Q: The target is the bacterial molybdopterin synthase catalytic subunit: MTDLNALVAKIKKETDPDKVGMIVCHNGVVRGTTRAGEKAEFLEIDADWNAWREIIAEMRQAPGISAVEAHLFTGRRQVGDDVMLVAVAGDIRENVFPVFETTVNRLKKEAVRKKEGLSPVR

The starting nanobody, numbered sequentially along its chain, is: QVQLAESGGGLVQPGGSLRLSCSASGGTVPALRNGWYRQAPGKQRELVASILVLDRVYTNYADSVKGRFTISRDNVEKRVYLEMNNLKPEDTAVYYCNANIRKVDYWGQGTQVTVSS

Modelled complex:
Amino acid sequence: MTDLNALVAKIKKETDPDKVGMIVCHNGVVRGTTRAGEKAEFLEIDADWNAWREIIAEMRQAPGISAVEAHLFTGRRQVGDDVMLVAVAGDIRENVFPVFETTVNRLKKEAVRKKEGLSPVR
Amino acid sequence: QVQLAESGGGLVQPGGSLRLSCSASGGTVPALRNGWYRQAPGKQRELVASILVLDRVYTNYADSVKGRFTISRDNVEKRVYLEMNNLKPEDTAVYYCNANIRKVDYWGQGTQVTVSS
């Protein structure tokens, strides 16, 4: 089962503890309303996997970063389900927070494609 | 091979201003972070200012220079600048520009800044 605990455990196992002072995490979930306020029942999630891989590879090269791990749950996701997990590990806040923010924003904007499934009218 | 060169150092009176410039030779190489460091005699090299360019621009400054120094980057001219205002004798040091490219730090040779009456 992929969850944030699994990503954090992987990071701790695979990185140099002398270089990691923090791990910052994002746990995106399906919200029951759209940005326009409409009632939503599910999301359909797909990805541009080339863009996804390129963004992660680029972010891994930033100074002070020891790991960038991300997972996307594709297909139909119901309200409350996880959509995207991101964990960024590195030395200090000044290095980690910008990379974390940029990673989440770029993945969502450039790699993740989603369509909202609205509640049908009876 | 990336080589960095600083310019704009010199002697200035307290309260004065200088603008340091850093350029690279050996072609255009992306740098996620550029910085200015300084080293006074008998002291360790310290960070003065850094600029990290991702989807946004992130800057960081040593407390001793906040409000007086400004780091900037010109992507067209491929230069990094340090505007130094209201200079103090404590700012006297050799100033080094830095570029971090794919986690490798590159350094210039340094330029002397002396603040004295």
């Amino acid at each position: 089962m992929t969850d944030l605990n699994a990503l954090v455990a992987k990071i701790k196992k695979e990185t140099d503890p002398d270089k990691v002072g923090m791990i910052v995490c994002h746990n995106g979930v399906v919200r029951g309303t759209t940005r326009a306020g409409e009632k939503a029942e599910f999301l359909e999630i797909d990805a541009d996997w080339n863009a996804w891989r390129e963004i992660i590879a680029e972010m891994r090269q930033a100074p002070g970063i020891s790991a960038v791990e991300a997972h996307l749950f594709t297909g139909r996701r119901q309200v409350g389900d996880d959509v995207m997990l991101v964990a960024v590990a590195g030395d200090i806040r000044e290095n980690v927070f910008p990379v974390f923010e940029t990673t989440v924003n770029r993945l969502k904007k450039e790699a993740v494609r989603k369509k909202e499934g609205l509640s049908p009218v009876r | 091979q990336v080589q960095l060169a600083e310019s704009g150092g010199g002697l200035v009176q307290p309260g004065g201003s200088l603008r340091l410039s850093c350029s690279a030779s050996g072609g255009t190489v992306p740098a996620l972070r550029n910085g200015w460091y300084r080293q006074a005699p008998g002291k360790q090299r310290e960070l003065v200012a850094s600029i990290l360019v991702l989807d946004r621009v992130y800057t960081n400054y040593a407390d001793s220079v906040k409000g007086r120094f400004t780091i900037s980057r010109d992507n067209v001219e491929k230069r990094v600048y340090l505007e130094m205002n209201n200079l103090k004798p404590e700012d006297t040091a050799v100033y080094y520009c830095n570029a971090n490219i794919r986690k490798v730090d590159y350094w210039g040779q340094g330029t002397q800044v002396t603040v004295s009456s």

A: None of these binders has been made or tested, and all structures and binding effects are computed predictions.

Q: What does the first candidate, L54W in the binder's CDR2, do?

A: It is predicted to diminish binding. Leucine rests against the target's P98, V99 and T102, a largely nonpolar stretch of helix. With tryptophan the complex cannot be modelled reliably, so its contacts are unknown, but the large, rigid ring may fit this spot poorly. L54 stays.

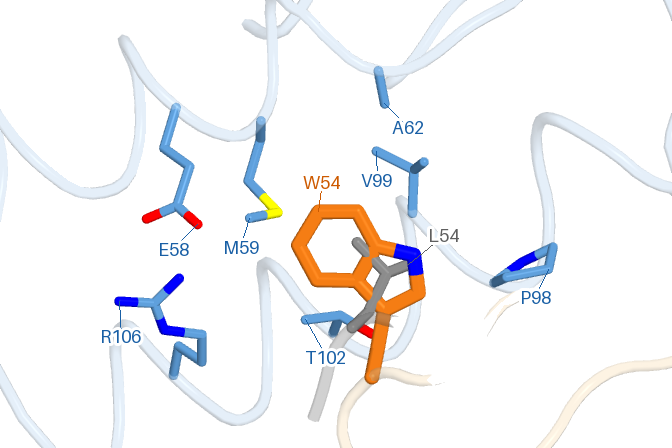
L54W is shown near the target's P98, V99 and T102, with the old side chain gray, the new one orange and target residues blue. Here and below, any dashes link polar atoms that lie close in one sampled model; only those that persist from model to model count as bonds in the text.

Q: What about K103V, in CDR3?

A: Predicted affinity is much lower. The lysine hydrogen-bonds to the backbone of the target's R60 and I65 and lies along Q61 and A62, where a helix gives way to a loop. Valine yields no trustworthy binding pose. It is short and has no side-chain donor, which probably explains the loss.

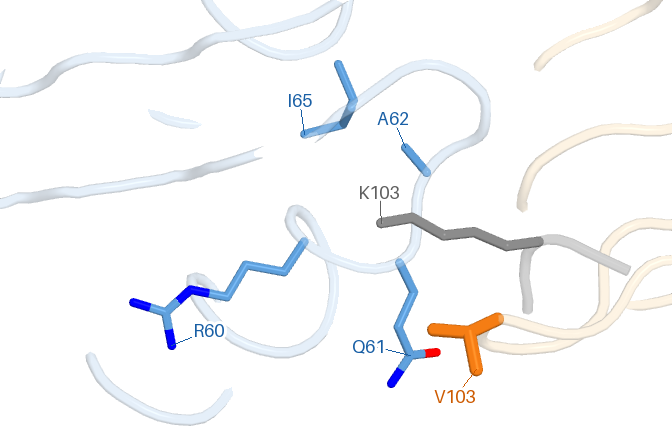
K103V is drawn with the target's R60, Q61, A62 and I65.

Q: How does L54N fare?

A: It comes out far behind in the prediction, and the binder's placement is uncertain. Asparagine is close to leucine in size but polar. It is presumably a poor substitute for a hydrocarbon side chain against the target's P98, V99 and T102.

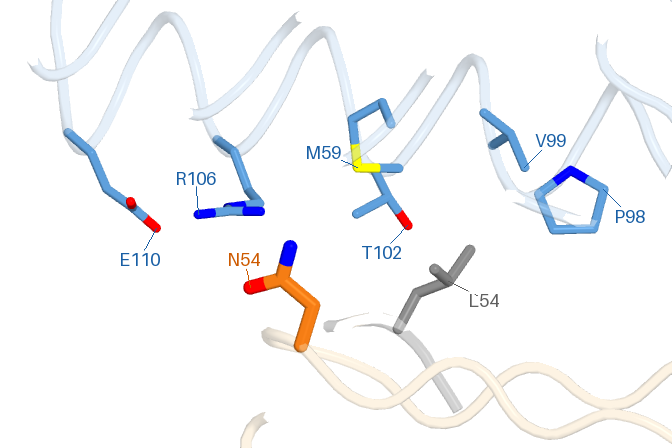
A close-up shows L54N beside the target's P98, V99 and T102.

Q: And Y58H, also in CDR2?

A: The modelled interface improves. Tyrosine leans on the target's P98 and hydrogen-bonds to E101, while histidine keeps only the proline contact. The contacts alone do not explain the gain, though they suggest that this hydrogen bond is dispensable. Y58H is carried forward.

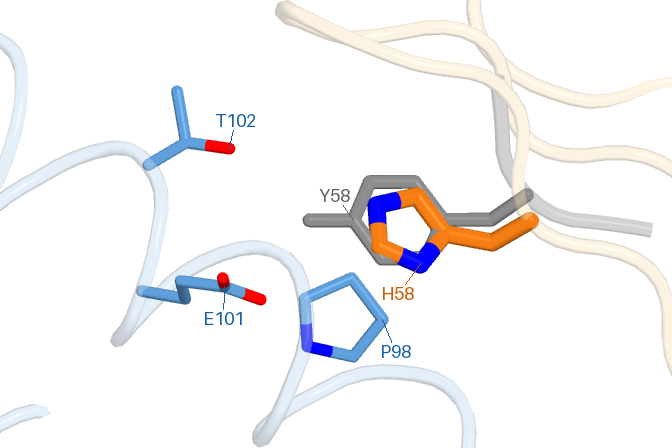
Y58H appears with the target's P98, E101 and T102.

Q: What happens with R102V, in CDR3?

A: This candidate is predicted to bind far more weakly than the best design so far, and it has no dependable pose. The arginine only grazes the target's Q61, too little contact to account for such a drop. It might help shape CDR3, but that is conjecture. R102 stays.

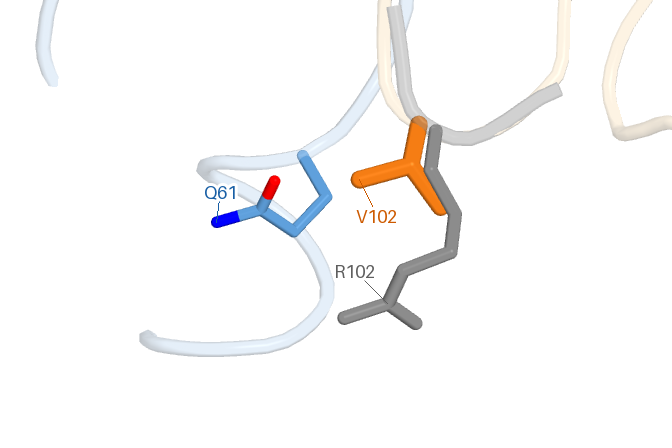
R102V is shown next to the target's Q61.

Q: What is the result of K103H?

A: The modelled interface deteriorates sharply. Lysine's hydrogen bonds to the backbone of the target's R60 and I65 give way to a complex too uncertain to read. Histidine can donate a hydrogen bond, but it is shorter, stiffer and mostly uncharged, so it probably cannot stand in for lysine's amine.

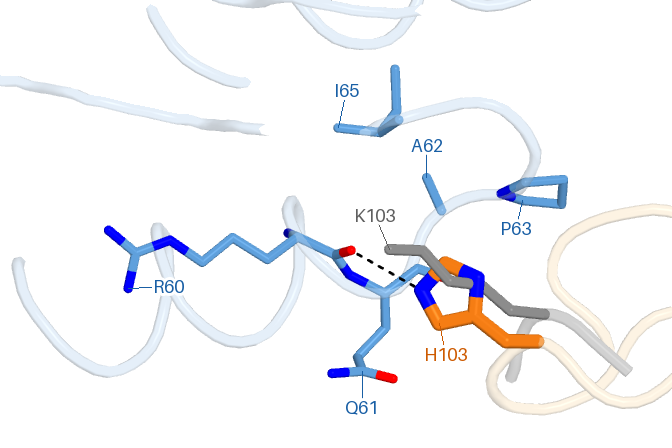
The view of K103H includes the target's R60, Q61, A62, P63 and I65.

Q: How about L32M, in CDR1?

A: It is predicted to boost binding. Leucine and methionine both touch A62 and P63 in the target's loop. Since the partners are unchanged, the likely explanation is fit: an unbranched, flexible side chain may settle more closely on these small nonpolar residues. M32 joins H58 in the best design so far.

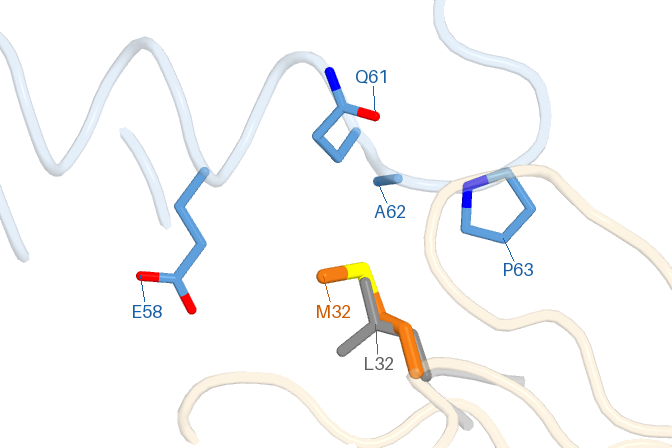
L32M is pictured with the target's E58, Q61, A62 and P63.

Q: What does H58F do?

A: Predicted affinity is higher. Histidine meets only the target's P98, whereas phenylalanine lies against both P98 and E101. Aromatic rings often stack well on proline, and this larger, nonpolar ring plausibly covers more of the helix. F58 is kept along with M32.

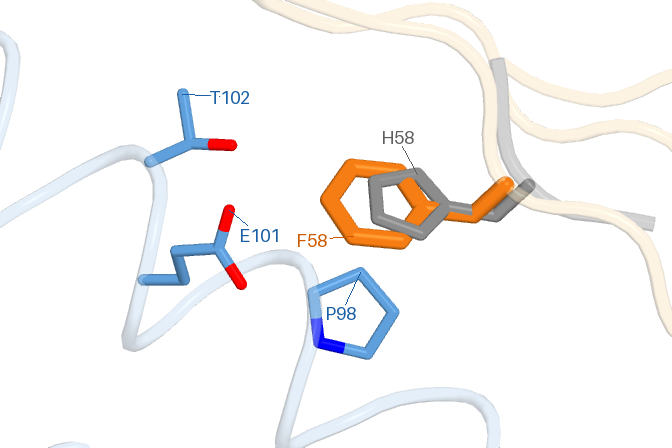
H58F is shown beside the target's P98, E101 and T102.

Q: And L54R?

A: It is predicted to diminish binding severely, with no credible pose for the variant. Arginine would bring a long, charged side chain to where leucine covers the target's P98, V99 and T102. Taken with tryptophan and asparagine, this suggests that the site needs both moderate size and nonpolar character.

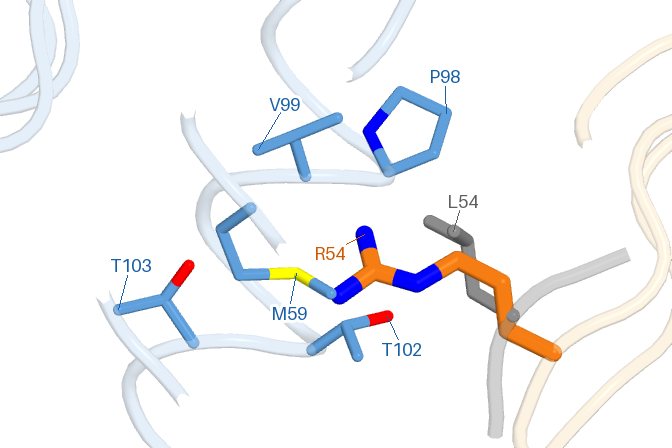
L54R is laid onto the earlier design's pose, near the target's P98, V99 and T102.

Q: How does R56G, in CDR2, turn out?

A: It comes out behind in the prediction. Arginine forms a salt bridge with the target's E101, and glycine makes no lasting contact with the target. The binder's F58 also loses touch with E101, so the charge pair may help hold this part of CDR2 against the helix. R56 remains.

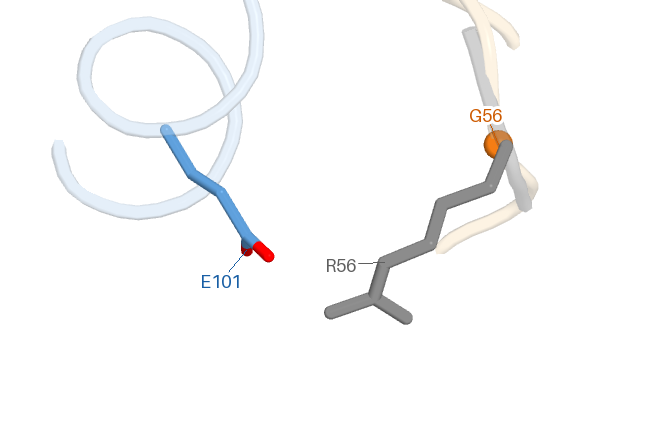
R56G is drawn with the target's E101.

Q: What about N100I, in CDR3?

A: The candidate is predicted to bind more weakly. Both side chains touch the target's P63, but two contacts of the best design so far disappear elsewhere: the hydrogen bond from the binder's R33 to the target's N95, and the binder's R102 against the target's Q61. The branched isoleucine may disturb its neighbours.

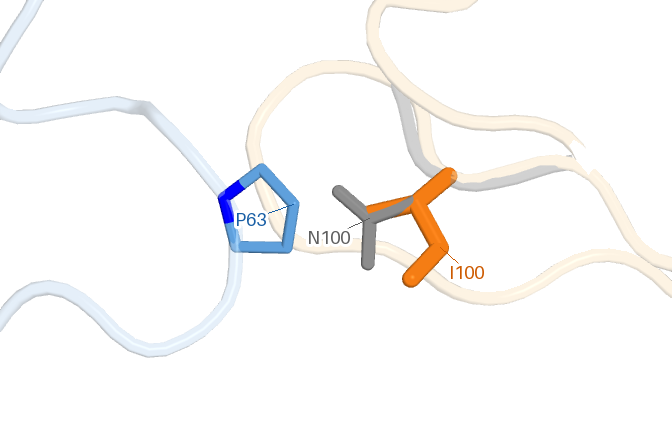
N100I appears beside the target's P63.

Q: What follows from K103D?

A: Predicted affinity is far lower. Aspartate merely brushes the target's Q61, A62, P63 and G64, and lysine's hydrogen bonds to the backbone of R60 and I65 are gone. The binder's R102 also leaves the target's Q61. A carboxylate cannot donate hydrogen bonds to backbone carbonyls, so this result, like those for valine and histidine, points to a need for a long, positively charged donor.

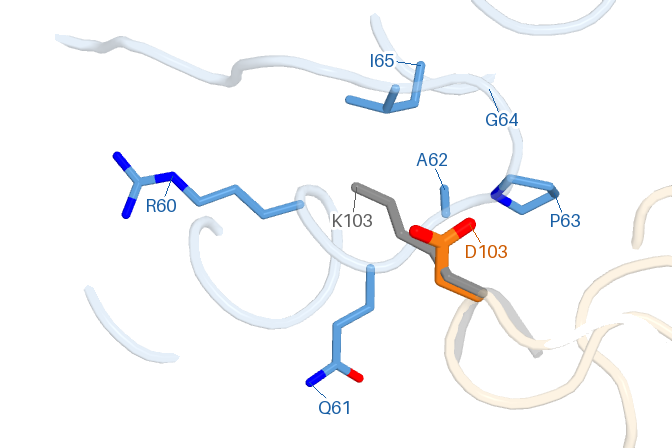
K103D is shown with the target's loop region, from R60 to I65.

Q: How does M32I compare?

A: The modelled interface deteriorates. Methionine reaches the target's A62 and P63, while isoleucine reaches only P63. Leucine, methionine and isoleucine are all hydrophobic, so shape probably separates them, with both branched side chains fitting less well. M32 stays.

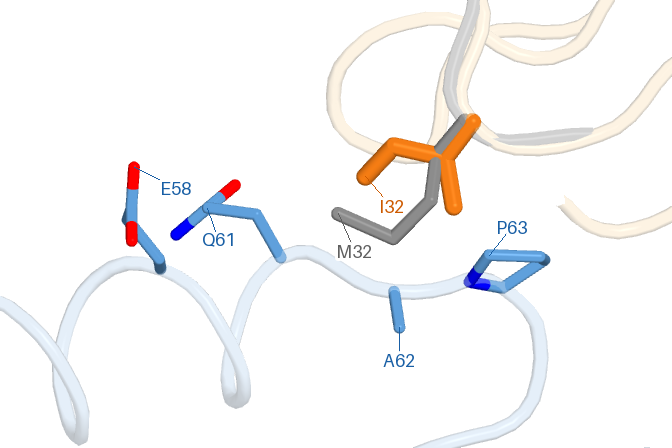
A close-up places M32I near the target's E58, Q61, A62 and P63.

Q: And N100Q?

A: It is predicted to diminish binding. Glutamine keeps asparagine's contact with the target's P63, but the binder's R102 loses the target's Q61, and its K103 loses A62. The amide is the same and only one methylene is added. Together with the isoleucine result, this suggests that asparagine's compact shape helps seat the surrounding residues.

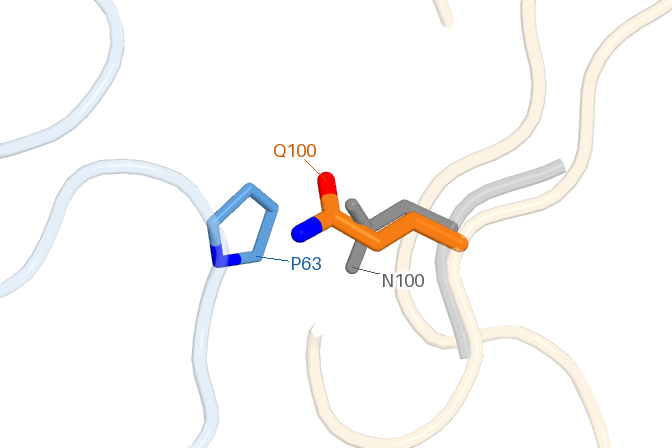
N100Q is pictured next to the target's P63.

Q: What does R56L do?

A: This candidate is predicted to bind much more weakly. Leucine cannot replace the salt bridge to the target's E101 and finds no stable partner. The binder's F58 also loses E101, and its R102 loses the target's Q61. Both substitutions at position 56 remove the positive charge, the likely shared cause, though the contacts do not settle why leucine costs more than glycine.

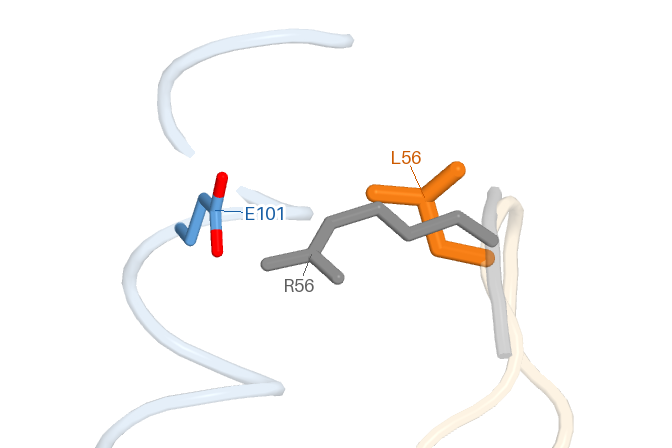
The view of R56L includes the target's E101.

Q: What about L52F, in CDR2?

A: Predicted affinity is essentially unchanged. Leucine touches the target's P63 and P98, and phenylalanine adds N95 and V99. The binder's D55 gains a hydrogen bond to the target's N105, while its R102 loses the target's Q61. These changes may offset each other. The position seems to have room for a ring, but the best design so far keeps L52.

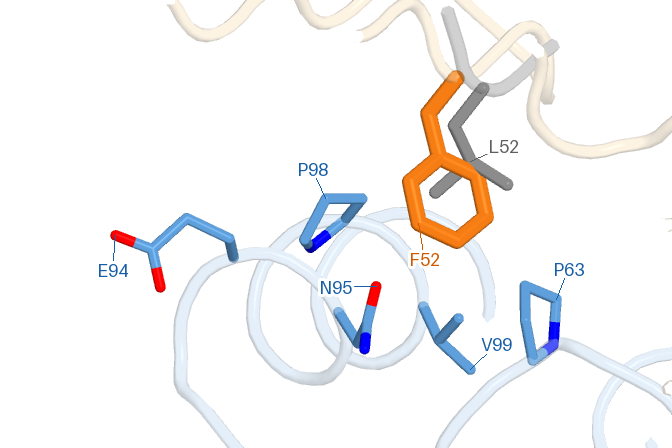
L52F is drawn among the target's P63, E94, N95, P98 and V99.

Q: How does D55W, in the same loop, fare?

A: It comes out behind in the prediction. Aspartate hydrogen-bonds to the target's T102 and sits against T102 and R106. Tryptophan hydrogen-bonds to E101 instead and spreads over E101, T102, N105 and R106. The wider footprint apparently does not make up for losing the T102 bond and a negative charge near R106, so D55 stays.

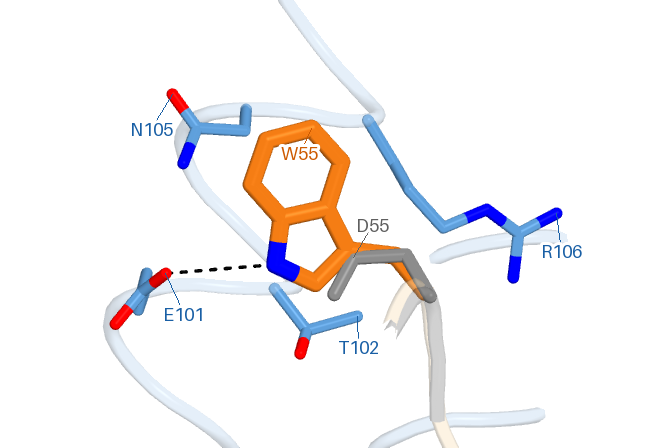
D55W is shown with the target's E101, T102, N105 and R106.

Q: What happens with F58S?

A: Predicted affinity is lower. Serine still touches the target's P98 but lacks phenylalanine's contact with E101. The binder's M32 picks up a contact with the target's E58, evidently too little to compensate. Serine probably covers too little of the helix.

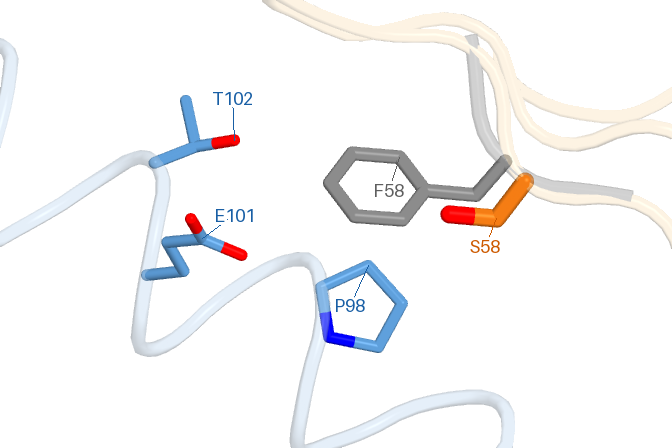
F58S appears beside the target's P98, E101 and T102.

Q: And F58L?

A: The modelled interface deteriorates. Leucine keeps the target's P98 but loses E101, and the binder's R102 comes away from the target's Q61. Hydrophobicity alone seems insufficient here. Tyrosine also trails despite reaching E101, so the best fit appears to be a flat, nonpolar ring without the hydroxyl.

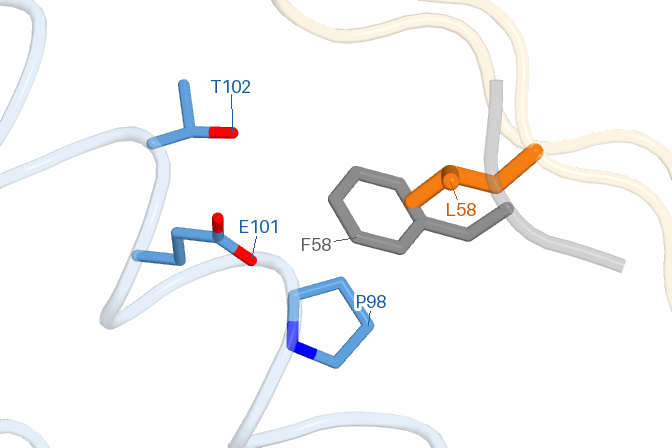
A close-up shows F58L with the target's P98, E101 and T102.

Q: Which design is best overall?

A: The one carrying L32M and Y58F, the latter reached by way of histidine. It comes out far ahead of the starting nanobody in the prediction, and its interface is modelled with confidence. Its sequence is: QVQLAESGGGLVQPGGSLRLSCSASGGTVPAMRNGWYRQAPGKQRELVASILVLDRVFTNYADSVKGRFTISRDNVEKRVYLEMNNLKPEDTAVYYCNANIRKVDYWGQGTQVTVSS

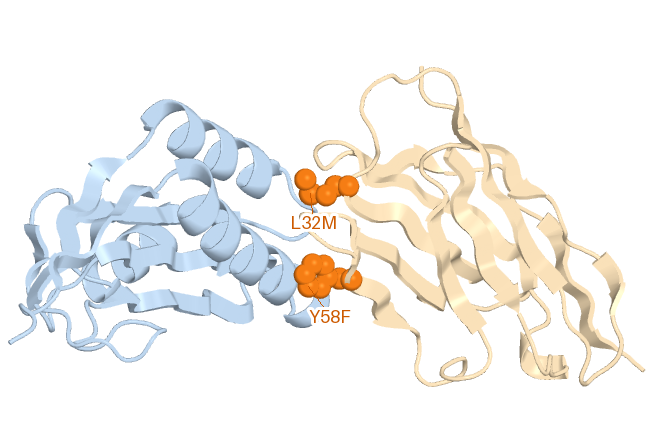
The whole final complex shows the target in pale blue and the binder in pale orange, with the side chains that differ from the start as orange spheres.

Q: What does this target want from a binder?

A: The predictions favor a binder that grips two neighbouring features. On the target's helix around P98 to R106, they favor a medium-sized nonpolar leucine at binder position 54 and a phenylalanine ring at 58. Beside these, R56 supplies a positive charge for the target's E101, and D55 a small acidic hydrogen-bond partner for T102. Binder position 52, between the target's P63 and P98, accepts leucine or phenylalanine.

Around the target's R60 to I65, the predictions favor the binder's K103 as a long, charged donor to the backbone, a flexible methionine at 32 against A62 and P63, and a compact asparagine at 100. The binder's R102 is also worth keeping, although its modest contact does not show why.

The largest predicted losses come from replacing K103 or R102, putting a polar or charged side chain at 54, or swapping R56 for leucine. The predictions also discourage tryptophan at 54 or 55, glycine at 56, isoleucine at 32, isoleucine or glutamine at 100, and giving up the ring at 58. They favor suitable shape and charge at each position over simply touching more of the target.